Designing a minibinder against Csm2 from Cruoricaptor ignavus

The binder covers a mostly helical surface of the CRISPR system Cms protein Csm2, where aromatic and small hydrophobic side chains lie among charged ones. All structures and outcomes here are computed, with each effect coming from a comparison of predicted interfaces and none from measurement.

Target: MPTMTEMANDVKTKYFSQTFDNLLKLGDSEKAKDMDIDKTFKDIEGFIEYTYATNNPNRKQESITTHQLRNVFSKIVGVKEVSELKMIRPNLAYISARQSNKKAKEFMSFVDLLIQNVNSKEQLESFKKTMEAFVAYHKFHK

Starting binder, 66 residues: MKLTKSQRKFYEIFLRLLEESGDGDPEEIFEAFLAAVDIFIKENGSLTKSEFDTLFLIFFFEFRDS

The binder meets this surface through helices 2 and 3 and nearby loops. Every substitution is in the binder, and each variant is built on and compared with the incumbent, the best design so far. The incumbent stays unless a variant beats it.

1. L34N, L47V and F60G together are predicted to diminish binding greatly. The variant cannot be placed reliably, so only the old contacts offer clues. Leu34 lies against the target's Ala136 and Lys139, Leu47 against its Phe140, and Phe60 against its Leu26, Phe41 and Lys129. Shedding so much hydrophobic surface is a plausible cause.

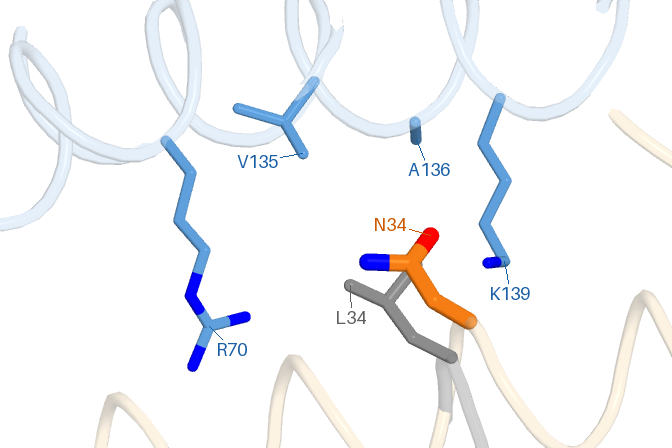
L34N near target Arg70, Val135, Ala136 and Lys139, with the old side chain gray, the new one orange and target residues blue. Dashes in these pictures mark polar contacts in a single prediction; the text follows the consensus of the predictions, so the two can differ.

2. With E31S, L47W and D53Y, predicted binding is greatly diminished. Ser31 loses the salt bridge to target Arg70, and Trp47 fails to keep the contact with target Phe140. Tyr53 removes a negative charge beside the target's Glu45 and reaches its Tyr137, apparently too little compensation.

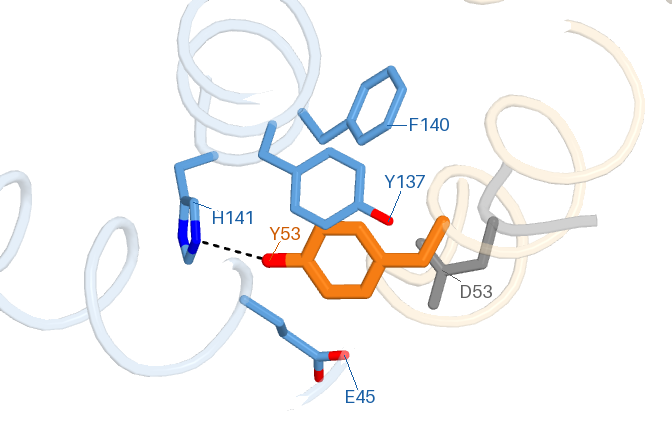
D53Y with target Glu45, Tyr137, Phe140 and His141.

3. F59R with D65W is predicted to diminish binding sharply. The original residues only graze the target, Phe59 at Glu132 and Asp65 at Lys129, and the variant has no dependable placement. The contacts do not explain this loss.

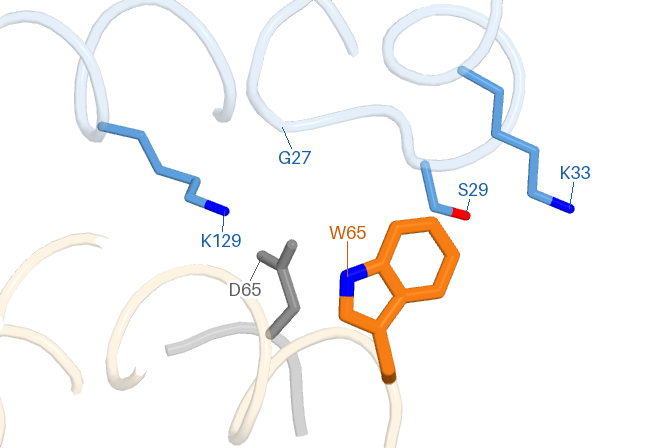
D65W laid onto the earlier design's pose, near target Gly27, Ser29, Lys33 and Lys129.

4. E27Y, F30Y and L57K are predicted to diminish binding by a wide margin. Yet Tyr27 adds target Phe73 to its contacts, Tyr30 hydrogen-bonds to the target backbone, and Lys57 forms a salt bridge with target Asp38. Placing a hydroxyl and a charge against hydrophobic surface may cost more than these bonds return.

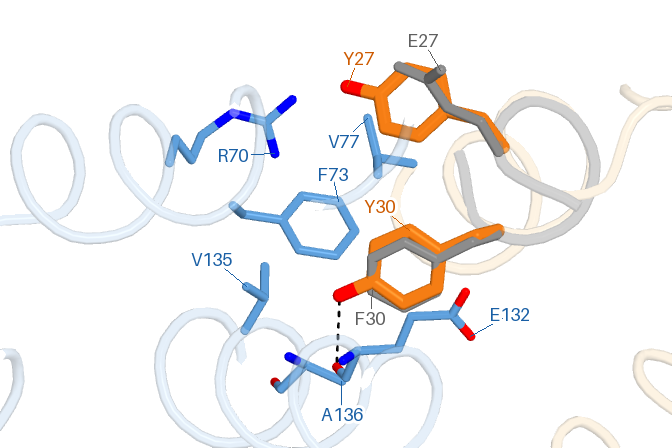
F30Y and E27Y with target Arg70, Phe73, Val77, Glu132, Val135 and Ala136.

5. For E31W plus K49M, the prediction is greatly diminished binding. No trustworthy complex emerges. Both substitutions remove a salt bridge, binder Glu31 to target Arg70 and binder Lys49 to target Glu45, which suggests that at least one of these pairs matters.

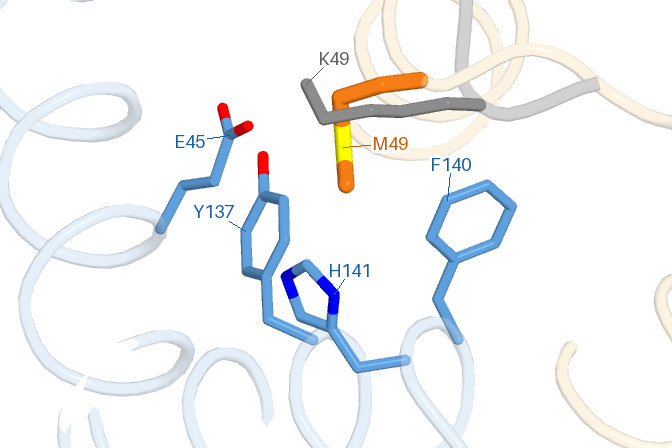
K49M with target Glu45, Tyr137, Phe140 and His141.

6. F56L, F59L and R64D leave predicted binding about level. Leu56 touches the same target residues as the ring it replaces: Phe41, Ala133, Ala136 and Tyr137. Leu59 makes no lasting contact. Asp64 gives up the salt bridge to the target's Glu132 and sits close to that like charge, but pairs with its Lys129, perhaps offsetting the loss.

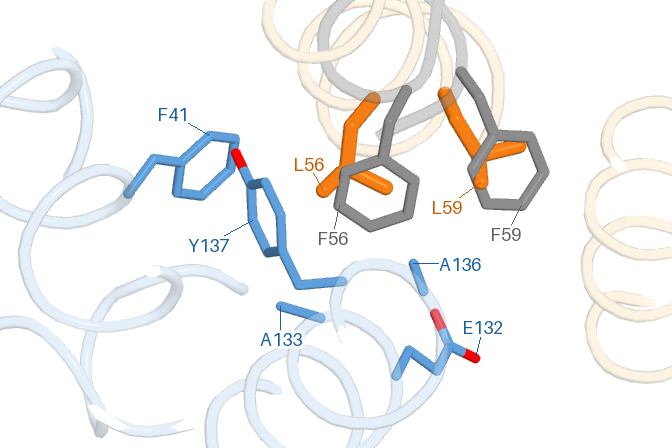
F56L and F59L with target Phe41, Glu132, Ala133, Ala136 and Tyr137.

7. L47V and R64M are predicted to diminish binding heavily. The binder's position becomes uncertain. Valine shortens the side chain facing target Phe140, while methionine, unlike arginine or aspartate at 64, can form a salt bridge with neither target Glu132 nor Lys129. Either change could contribute.

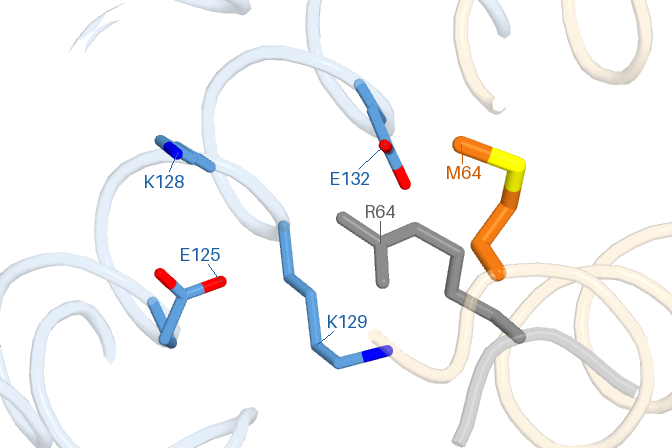
R64M with target Glu125, Lys128, Lys129 and Glu132.

8. Combining D38A and D65E greatly diminishes predicted binding. Again the complex is poorly defined. Alanine removes binder Asp38's salt bridge to target Lys139, a likelier cause than lengthening the peripheral Asp65, though the two are not separated.

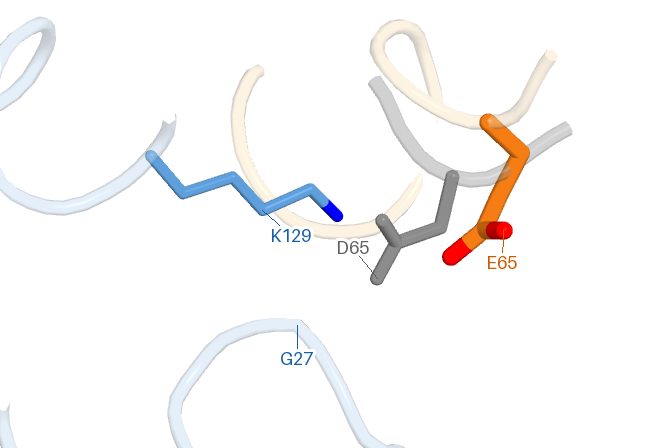
D65E with target Gly27 and Lys129.

9. L47H, D53H and L57I have little net effect on predicted binding. His47 only brushes target Phe140, so close packing there seems dispensable. His53 replaces a like-charge encounter with hydrogen bonds to the target's Asp38 and Tyr137, and Ile57 preserves the hydrophobic contact with its Phe41.

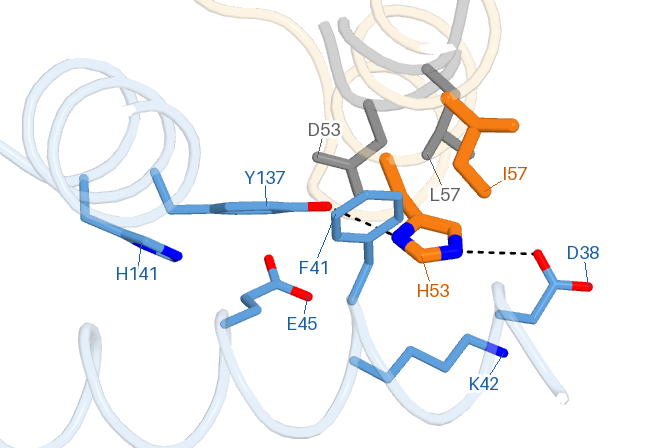
D53H and L57I with target Asp38, Phe41, Lys42, Glu45, Tyr137 and His141.

10. P26N with E27P is predicted to boost binding, and this variant becomes the incumbent. The contacts hardly change: Asn26 skims the target's Glu125 and Glu132, and Pro27 rests against its Val77 as the glutamate did. Proline may suit that nonpolar neighbor, or the pair may settle the start of helix 2.

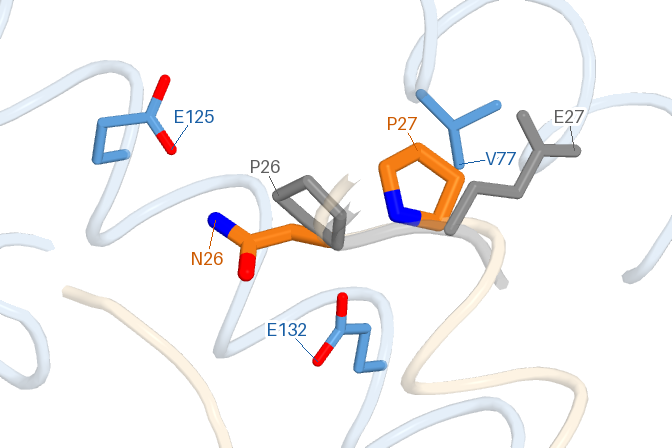
E27P and P26N with target Val77, Glu125 and Glu132.

11. F52A and R64Q are predicted to diminish binding substantially. The ring of Phe52 spans the target's Ala136, Tyr137 and Phe140, whereas alanine reaches only Phe140. Gln64 reduces the salt bridge with target Glu132 to a hydrogen bond. Both lost packing and lost charge pairing probably count.

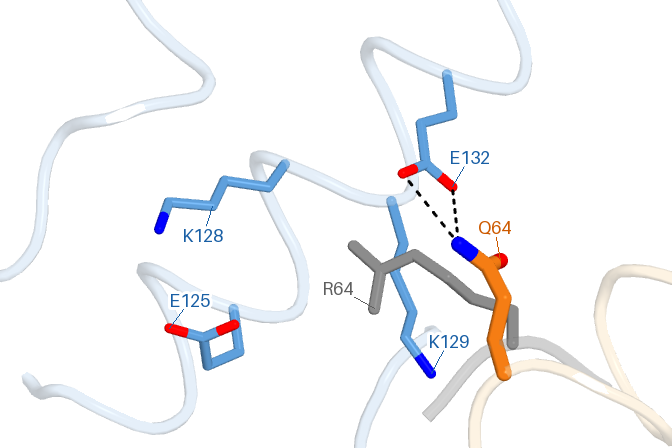
R64Q with target Glu125, Lys128, Lys129 and Glu132.

12. With E31L and L34Q, predicted binding is again much diminished. Leu31 cannot pair with target Arg70, and polar Gln34 makes only glancing contacts where leucine sat against target Ala136 and Lys139. Helix 2 thus loses both a salt bridge and some hydrophobic packing.

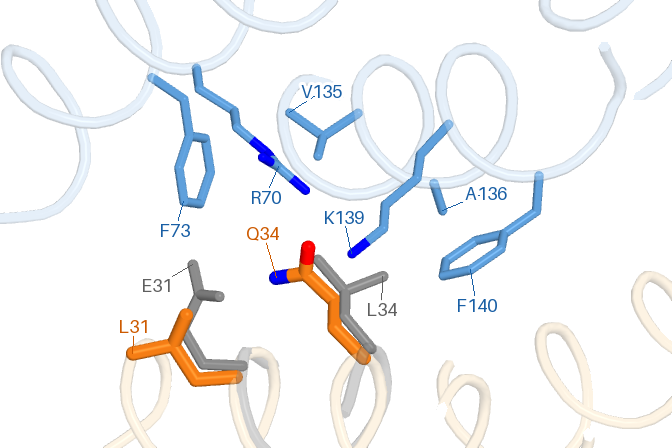
L34Q and E31L with target Arg70, Phe73, Val135, Ala136, Lys139 and Phe140.

13. S46K, L57G and R64N are predicted to diminish binding greatly. Position 46 stays clear of the target. Gly57 leaves target Phe41 without one of its partners and may loosen helix 3. Asn64 hydrogen-bonds to target Lys129 and Glu132 but forms no salt bridge.

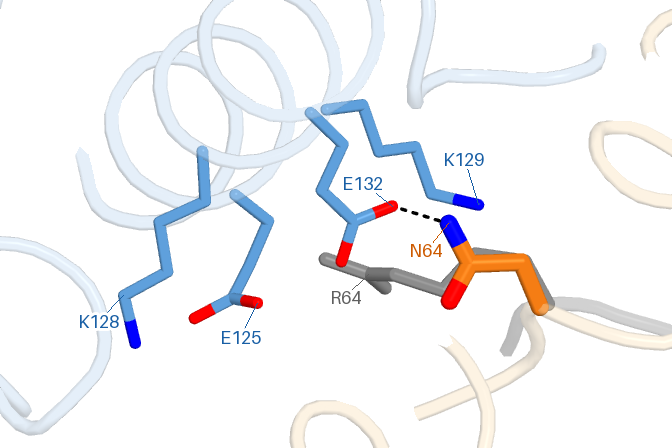
R64N with target Glu125, Lys128, Lys129 and Glu132.

14. E31L paired with L57S sharply diminishes predicted binding. Neither new side chain holds a contact, so the salt bridge to target Arg70 and Leu57's packing against target Phe41 both go. Binder Phe60 also loses its backbone hydrogen bond to target Lys129, although variant 9 tolerates that.

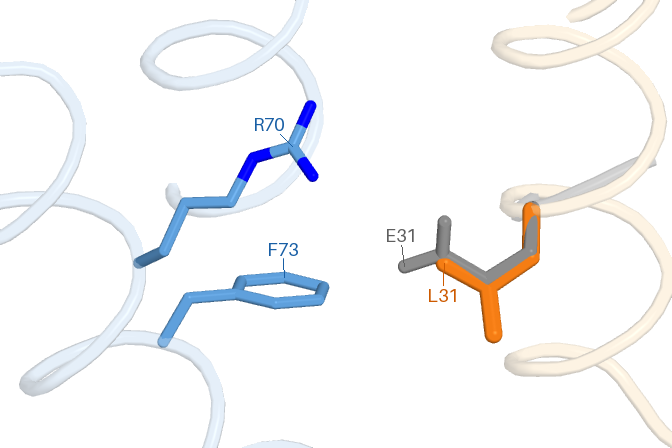
E31L with target Arg70 and Phe73.

15. V37Y, S46K and F56L are predicted to boost binding, giving a new incumbent that retains Asn26 and Pro27. Tyr37 reaches the target's Lys139 and Phe140, where valine had no consistent contact. Lys46 stays off the interface, and Leu56 keeps the contacts with target Ala133, Ala136 and Tyr137. Binder Asp53 also gains a hydrogen bond to target Tyr137. The added aromatic surface is an attractive explanation, but it is never tested alone.

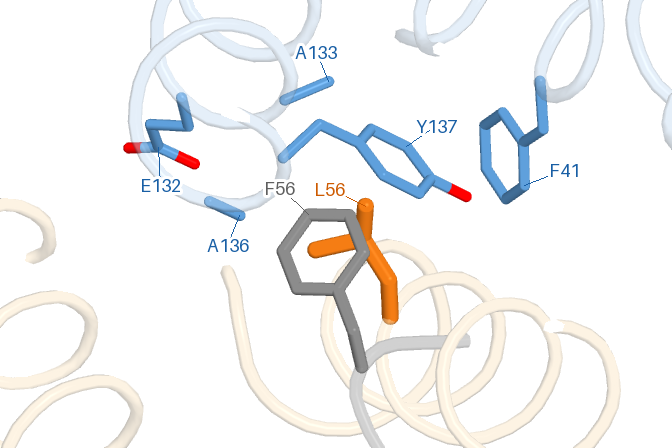
F56L with target Phe41, Glu132, Ala133, Ala136 and Tyr137.

16. K42E, L57G and R64N are predicted to diminish binding. Binder position 42 makes no lasting contact with either charge. Gly57 gives up most of leucine's packing against target Ile37 and Phe41, and Asn64 trades salt bridges to target Glu125 and Glu132 for hydrogen bonds. The substitutions shared with variant 13 are the likely cause.

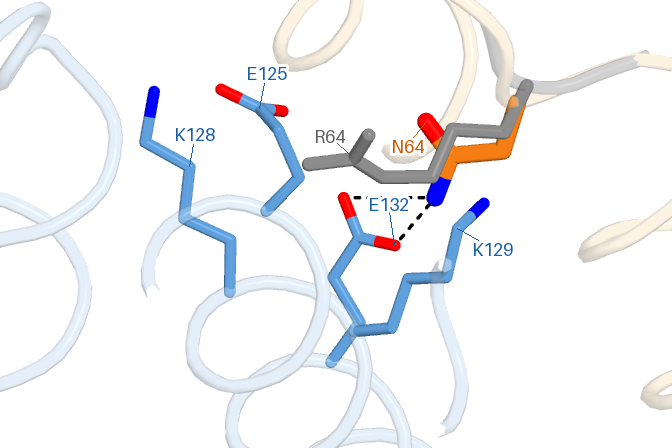
R64N beside target Glu125, Lys128, Lys129 and Glu132.

17. P27Y, L34H and D65E diminish predicted binding by a large amount. Tyr27 adds target Phe73, His34 adds target Val135, and Glu65 brushes target Glu125, so lost contacts are no explanation. Removing the proline or putting a polar ring at 34 may be responsible.

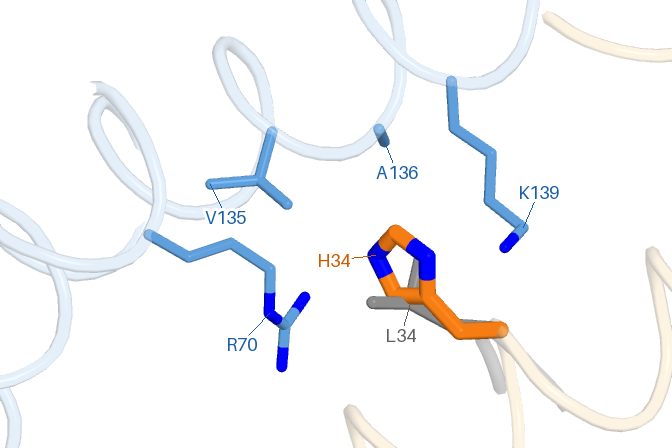
L34H with target Arg70, Val135, Ala136 and Lys139.

18. F61Q, R64L and S66Q are predicted to diminish binding steeply. Gln61 abandons the hydrophobic contact with target Leu26 and Ala32, and Leu64 loses both salt bridges, though it makes a backbone hydrogen bond to target Lys129. Gln66 drops a few faint contacts. The end of helix 3 and its loop appear to lose much of their hold.

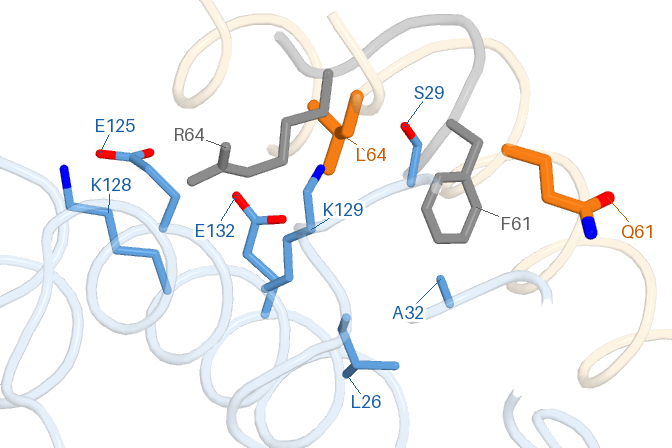
R64L and F61Q with target Leu26, Ser29, Ala32, Glu125, Lys128, Lys129 and Glu132.

The best design overall is variant 15, carrying P26N, E27P, V37Y, S46K and F56L. Its modelled interface is confident, and it is predicted to bind far better than the start.

Final binder: MKLTKSQRKFYEIFLRLLEESGDGDNPEIFEAFLAAYDIFIKENGKLTKSEFDTLLLIFFFEFRDS

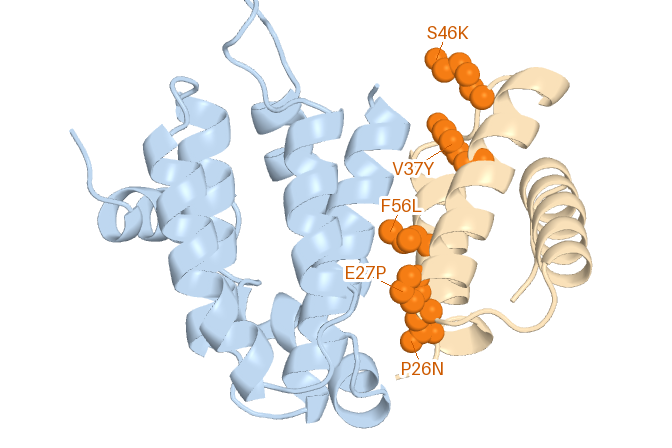
The final complex, target pale blue and binder pale orange, with side chains that differ from the start as orange spheres.

Because substitutions come in groups, preferences at single positions are inferences. The predictions favor a hydrophobic core on helix 3: Phe52, Leu56, Leu57, Phe60 and Phe61 covering the target's Phe41, Ala133, Ala136, Tyr137 and their neighbors. Leucine appears sufficient at 56, and isoleucine acceptable at 57. On helix 2, they favor Pro27 (with Asn26) by target Val77, Phe30 against target Phe73 and Val135, and Leu34 and Tyr37 at target Lys139, with the tyrosine also reaching Phe140.

Around this core they favor complementary charges: binder Glu31 for target Arg70, Asp38 for Lys139, Lys49 for Glu45, and Arg64 for Glu125 and Glu132. Aspartate at 64 is tolerated in one combination, whereas every uncharged replacement there belongs to a losing variant. The predictions argue against neutralizing these salt bridges, shrinking the core residues to glycine or alanine, putting polar side chains at 34, 57 or 61, and counting on extra contacts alone to improve a design.